Client: My target is a thioredoxin from Agaricineae: MPINTINSSEEFKRIINSGKPVVIDFFAAWCNNCRITYPFFEEFSKDAPGVDFWKLDIDDHPDVSKEIDIKSLPTFIFFRSGAKVGEVLGADPAGLHGLIQTAKKATA

My starting minibinder is: NEEEEEEAALARFLRRYRRNNPVYRRLNRRFQEIAEKEEITEEDEEEAERLLRQIARVFRQVLREFRAARQ

This is the structural model for those sequences.
């Protein structure tokens, strides 16, 4: 099942404050590492059905990127109750798997 | 508490697996070589997808072993 794209700053705020564990893939269209890493994000999400998974194009939402201080791509962030709980920088399959497993445990 | 102990145990198990599993280390080394290229070809993307499937299989096995150890 494809992961949905966040379409506004307001949607971003609503999603991270929803009360569910949320993991967001921050990417850009020009980012080759984002493209080759995304399939891991999609695959690993299948094992965490209680977690909300989204993606956000930082070029479409520069104010979100500035607020959360995105410095490299891809960046995956686990949010809970509006707060960053953890992150994974770059093309790191093991790190991404671990982040998602941590988010899955937060659904309990 | 129990959840904090379980999270720490999983994190330690995954770190040990990364360090000690030669299959994962070889697969990830090749993936990182692709990720480091300035231009990623269609063939590179196809290889990255094959690596994804192999790495995902490894991680599923890691979780099975972790779960078995904690029963």
């Amino acid at each position: 099942m494809p992961i949905n794209t966040i379409n506004s700053s307001e949607e971003f705020k609503r999603i991270i404050n929803s009360g569910k564990p949320v993991v967001i893939d921050f990417f850009a269209a020009w980012c080759n590492n984002c493209r080759i890493t995304y399939p891991f994000f999609e695959e690993f999400s299948k094992d965490a059905p209680g977690v909300d998974f989204w993606k956000l194009d930082i070029d479409d939402h520069p104010d979100v990127s500035k607020e959360i201080d995105i410095k490299s791509l891809p960046t995956f962030i686990f949010f809970r109750s509006g707060a960053k709980v953890g992150e994974v920088l770059g093309a790191d399959p093991a790190g991404l798997h671990g982040l998602i497993q941590t988010a899955k445990k937060a659904t309990a | 508490n129990e959840e904090e102990e379980e999270e720490a145990a999983l994190a330690r198990f995954l770190r040990r697996y990364r360090r000690n599993n030669p299959v994962y280390r070889r697969l990830n080394r090749r993936f990182q070589e692709i990720a480091e290229k300035e231009e990623i070809t269609e063939e590179d993307e196809e290889e990255a997808e094959r690596l994804l499937r192999q790495i995902a299989r490894v991680f599923r096995q890691v979780l099975r072993e972790f779960r078995a150890a904690r029963q």

How does it sit?

Consultant: All structures and binding outcomes here come from prediction, not measurement. Three binder helices meet a mostly helical target surface. The binder's Phe31, Leu52, Ile55 and Phe59 cover a hydrophobic patch around target Phe40 and Pro93, while its Glu6, Glu45 and Arg60 form salt bridges with target Lys105, Arg35 and Glu43, respectively.

Client: The first trial is L14Y. Binder Leu14, in helix 1, grazes target His97 and Gly98. Which way does predicted affinity move?

Consultant: Upward, making this the best design so far. Tyr14 packs against both residues, perhaps helped by its longer reach, although binder Arg18 loses a hydrogen bond to target Ala94's backbone.

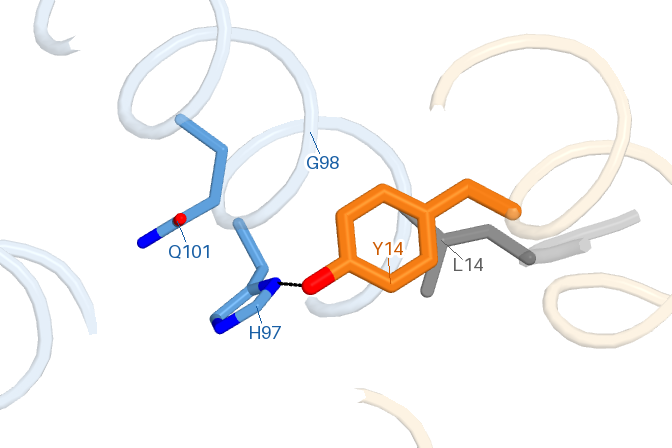
L14Y near His97, Gly98 and Gln101, with the old side chain gray, the new one orange and target residues blue. These views use one predicted model apiece and draw its polar contacts as dashes; a bond that most other predictions lack is treated as absent in the text.

Client: Binder Ile55, in helix 3, rests on target Phe40. Is I55Y predicted to strengthen or weaken binding?

Consultant: To weaken it, so Ile55 stays. Tyrosine adds contact with target Pro93, but binder Tyr24 loses its hydrogen bond to target Ala94's backbone. The ring may be too large here.

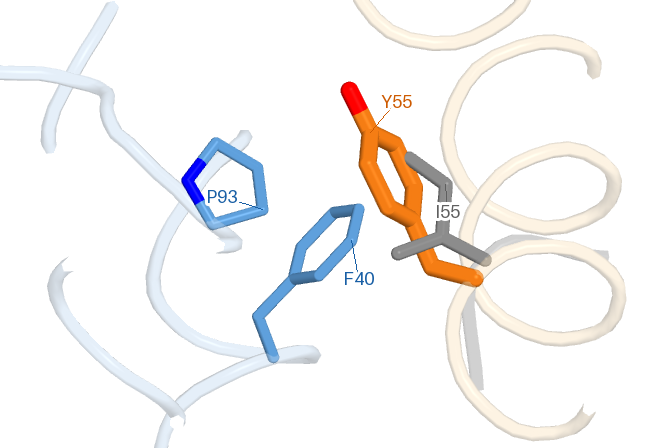
I55Y beside target Phe40 and Pro93.

Client: Binder Tyr14 lies against target His97 and Gly98. Could Y14S weaken the interaction?

Consultant: Unlikely; predicted binding stays similar, and Tyr14 remains. Serine makes no steady target contact, so the ring's packing alone cannot explain its advantage over leucine.

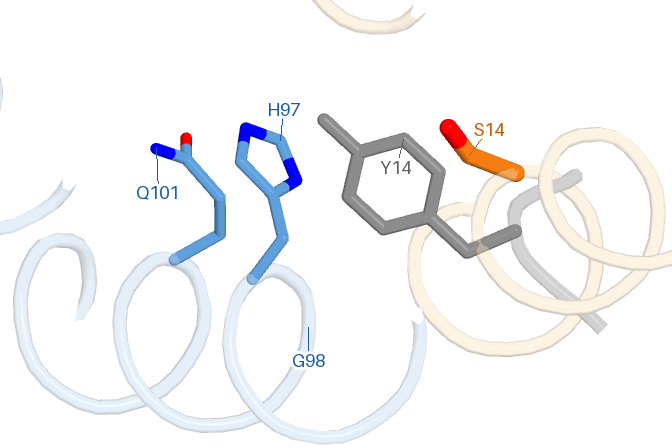
Y14S near target His97, Gly98 and Gln101.

Client: Binder Glu6, in helix 1, pairs with target Lys105, and Phe59, in helix 3, touches target Phe44, Pro93, Ala94 and His97. Characterise the effect of E6D/F59I.

Consultant: Favourable: predicted binding improves, and both edits carry forward. Asp6 touches Lys105 without the salt bridge, and Ile59 keeps only Ala94 and His97. Binder Arg60 gains a hydrogen bond to target Glu43's backbone. The helices may settle better, but neither edit can be credited separately.

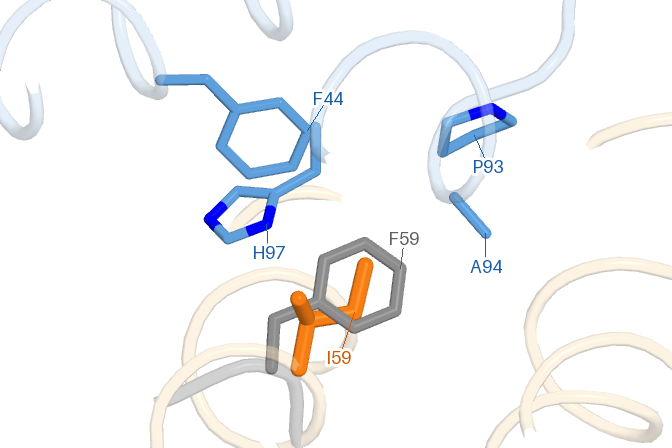
F59I among target Phe44, Pro93, Ala94 and His97.

Client: Binder Ala56, in helix 3, just brushes target Glu43 and Phe44. Could A56I cost some grip?

Consultant: Yes, the predicted grip loosens greatly, so Ala56 stays. Isoleucine presses on target Phe40, Glu43 and Phe44, while binder Phe31 loses target Pro93 and binder Leu52 loses Glu43. A branched side chain probably crowds this tight spot.

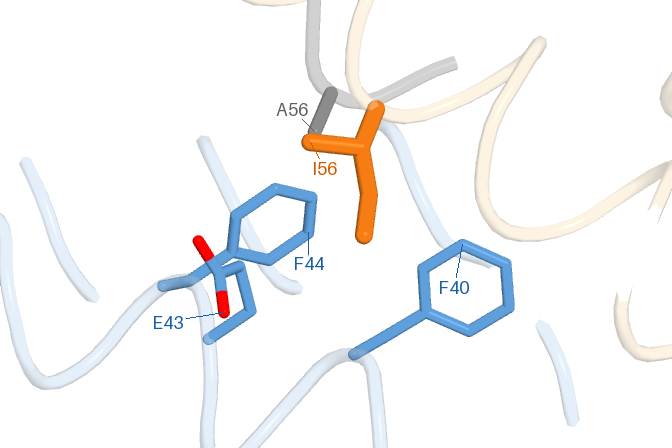
A56I against target Phe40, Glu43 and Phe44.

Client: Binder Glu45, in helix 3, forms a salt bridge with target Arg35. Where does E45D take the predicted affinity?

Consultant: Downward, so Glu45 stays. The bridge survives, leaving the contacts no explanation to offer. Aspartate's lower preference for helices might matter.

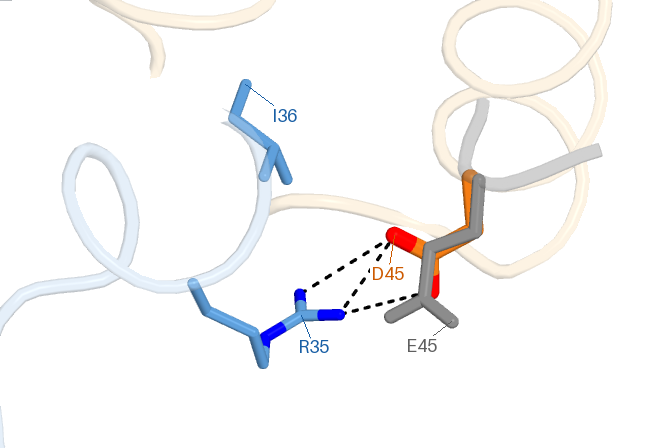
E45D near target Arg35 and Ile36.

Client: Binder Arg60, in helix 3, bridges to target Glu43 and Asp47, also packing on Glu43 and hydrogen-bonding to its backbone. Should R60I strengthen or weaken binding?

Consultant: It is predicted to weaken it sharply, so Arg60 remains. Isoleucine gives up all those contacts and only skims target His97. The acidic pair probably needs a long, positive partner.

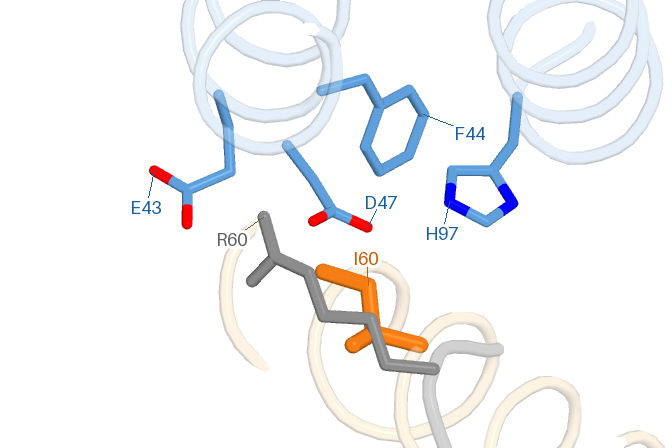
R60I with target Glu43, Phe44, Asp47 and His97.

Client: Binder Leu52, in helix 3, sits on target Pro39, Phe40 and Glu43. Could L52F weaken the interaction?

Consultant: Yes, the predicted loss is large, and the edit is dropped. Phenylalanine touches the same residues, but binder Glu38 loses a backbone hydrogen bond with target Asn32. The extra bulk may shift the binder's seating.

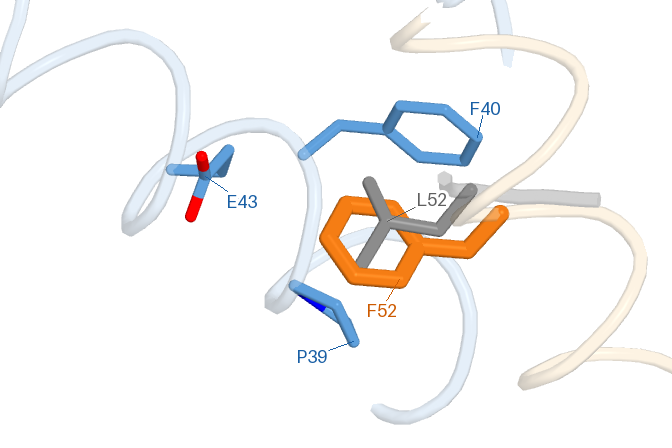
L52F against target Pro39, Phe40 and Glu43.

Client: Back to binder Ile55, on target Phe40. How would you characterise I55H?

Consultant: Neutral: predicted binding is about unchanged, so Ile55 stays. Like tyrosine, histidine adds target Pro93 and costs binder Tyr24 its hydrogen bond, so that loss alone cannot explain tyrosine's result. The smaller ring may fit more easily, and binder Ala35 gains a backbone hydrogen bond with target Asn33.

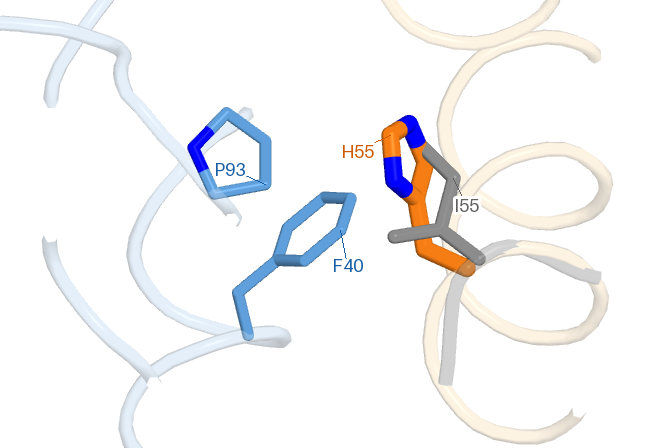
I55H beside target Phe40 and Pro93.

Client: Binder Glu45 still pairs with target Arg35. Could E45M loosen the grip?

Consultant: No, the predicted grip is much as before, and Glu45 is kept. Methionine hardly contacts Arg35, so the bridge looks dispensable. Glutamate and methionine are both longer and more comfortable in helices than aspartate, which may count for more than charge.

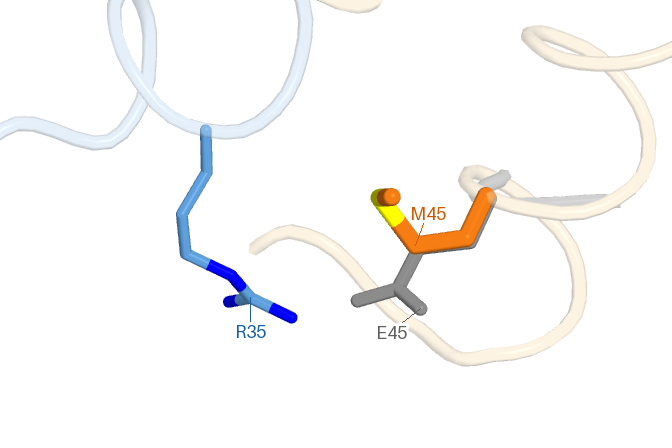
E45M beside target Arg35.

Client: Binder Leu10, in helix 1, leans on target Gln101. Which way does predicted affinity go with L10I?

Consultant: Down, so Leu10 stays. Isoleucine loses that packing and only grazes target Gly98, Thr102 and Lys105. Branching nearer the backbone probably suits this spot less well.

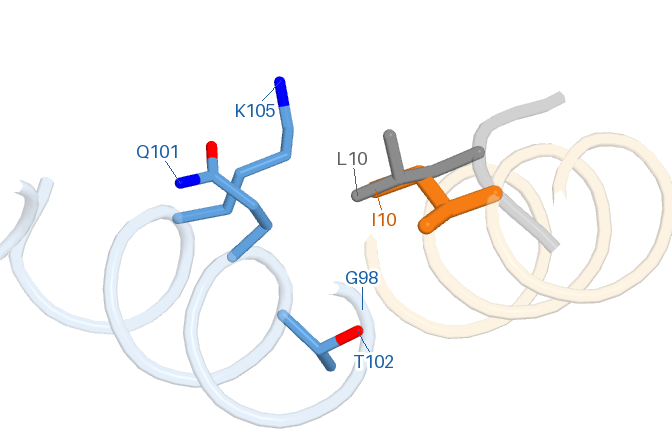
L10I near target Gly98, Gln101, Thr102 and Lys105.

Client: Binder Tyr17, in helix 1, packs against target Ala94. Is Y17L expected to strengthen or weaken binding?

Consultant: To strengthen it, so Leu17 joins the best design so far. Leucine scarcely reaches Ala94, and binder Ile59 loses contact with it, but binder Tyr14 now packs there. The smaller side chain may let helix 1 settle differently.

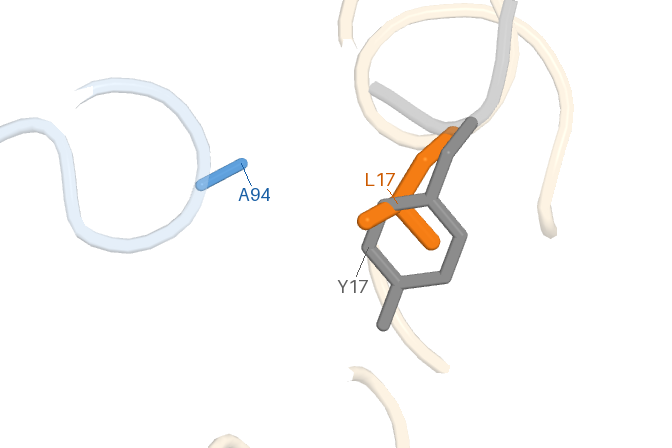
Y17L beside target Ala94.

Client: Binder Arg18, in helix 1, now forms a salt bridge with target Asp92. Could R18Y weaken the interaction?

Consultant: Yes, it is predicted to, so Arg18 stays. Tyrosine packs on target Asp92 and Ala94 and hydrogen-bonds to Asp92 and the backbone of target Gly95. These neutral contacts apparently cannot replace the charge pairing.

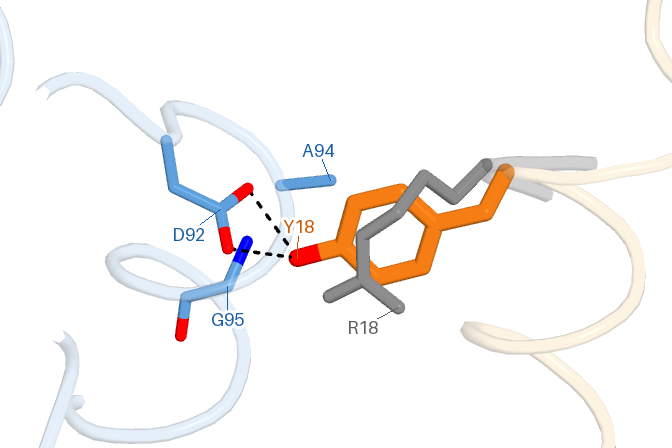
R18Y with target Asp92, Ala94 and Gly95.

Client: Binder Asn28, in helix 2, lightly touches target Pro93. Characterise the effect of N28W.

Consultant: Neutral: predicted binding hardly moves, and Asn28 remains. Tryptophan packs on target Asp92 and Pro93 and hydrogen-bonds to target Ala91's backbone. However, binder Gln32 loses its bond to Ala91 and binder Phe31 loses Pro93, so gains and losses may cancel.

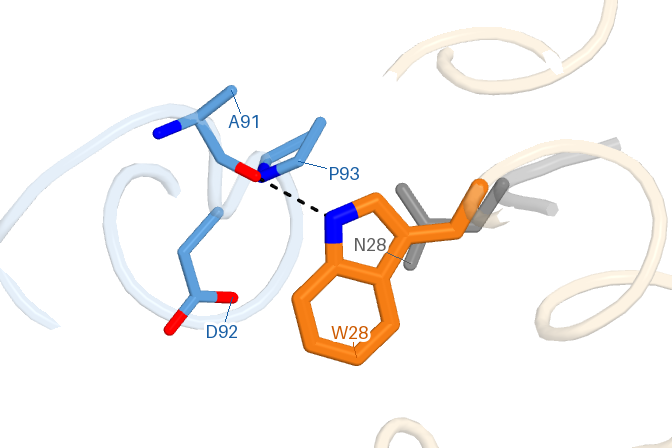
N28W near target Ala91, Asp92 and Pro93.

Client: Binder Leu52 still covers target Pro39, Phe40 and Glu43. Could L52A cost some grip?

Consultant: No, the predicted grip tightens, and Ala52 carries forward. Alanine keeps Pro39 and Phe40, while binder Glu49 gains Pro39 and binder Ala56 gains Glu43. Binder Arg60 retains only its salt bridges. Together with the phenylalanine result, this suggests that less bulk lets helix 3 sit closer.

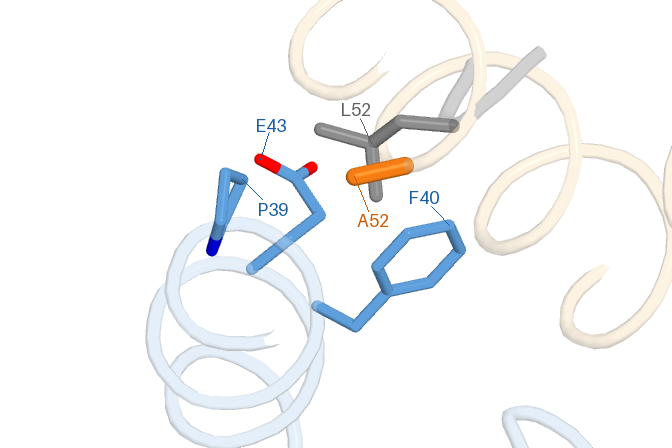
L52A against target Pro39, Phe40 and Glu43.

Client: Binder Arg60 pairs with target Glu43 and Asp47. Which direction does predicted affinity take with R60K?

Consultant: Downward, so Arg60 stays. Lysine keeps both bridges, packs on target Glu43 and Phe44, and hydrogen-bonds to Glu43's backbone. Yet binder Tyr24, Phe31 and Ile34 each lose a contact. Charge alone seems insufficient; arginine's reach and broad tip may preserve the overall fit.

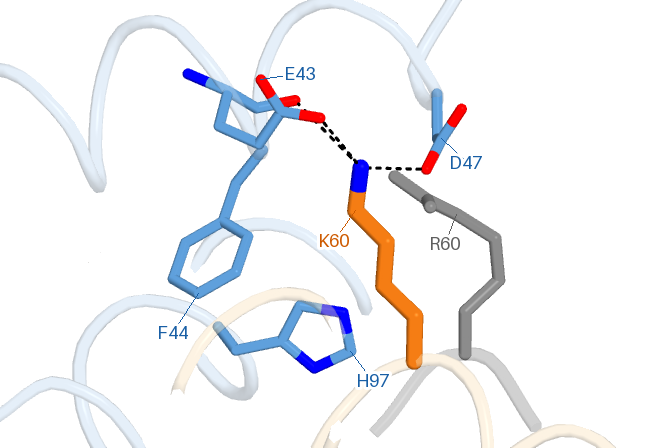
R60K with target Glu43, Phe44, Asp47 and His97.

Client: Which design is best overall?

Consultant: The one carrying E6D/L14Y/Y17L/L52A/F59I, predicted to bind far better than the start, with a confidently modelled interface: NEEEEDEAALARFYRRLRRNNPVYRRLNRRFQEIAEKEEITEEDEEEAERLARQIARVIRQVLREFRAARQ

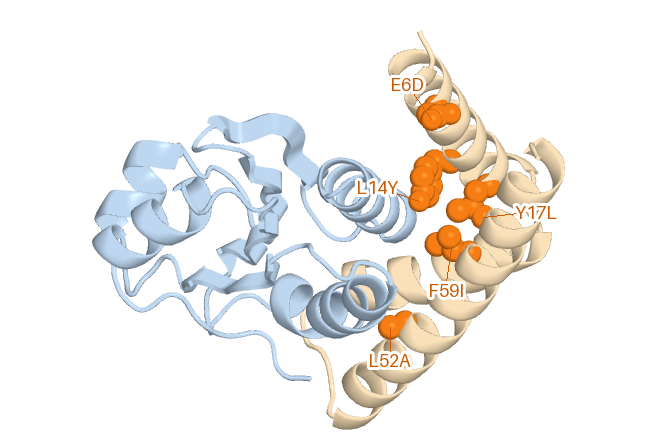
The final complex, with the target pale blue, the binder pale orange and side chains that differ from the start as orange spheres.

Client: What does this target want from a binder?

Consultant: The predictions favour a close hydrophobic fit flanked by arginines. Binder Phe31 and Ile55 cover target Phe40 and Pro93, while Tyr24 and Gln32 hydrogen-bond to the backbone of target Ala94 and Ala91; of these four, only Ile55 was varied. Small alanines suit binder positions 52 and 56, facing the target helix from Pro39 to Phe44. Arginine is preferred at 60, opposite target Glu43 and Asp47, and at 18, opposite target Asp92. Leucine suits 10 and 17, and Ile59 fares well alongside Asp6. Binder positions 14, 28 and 45 allow more freedom, though leucine at 14 and aspartate at 45 do less well.

The predictions argue against bulk at 52 and 56, tyrosine at 55, isoleucine at 10 and replacing either arginine. Extra contacts alone do not reliably improve predicted binding.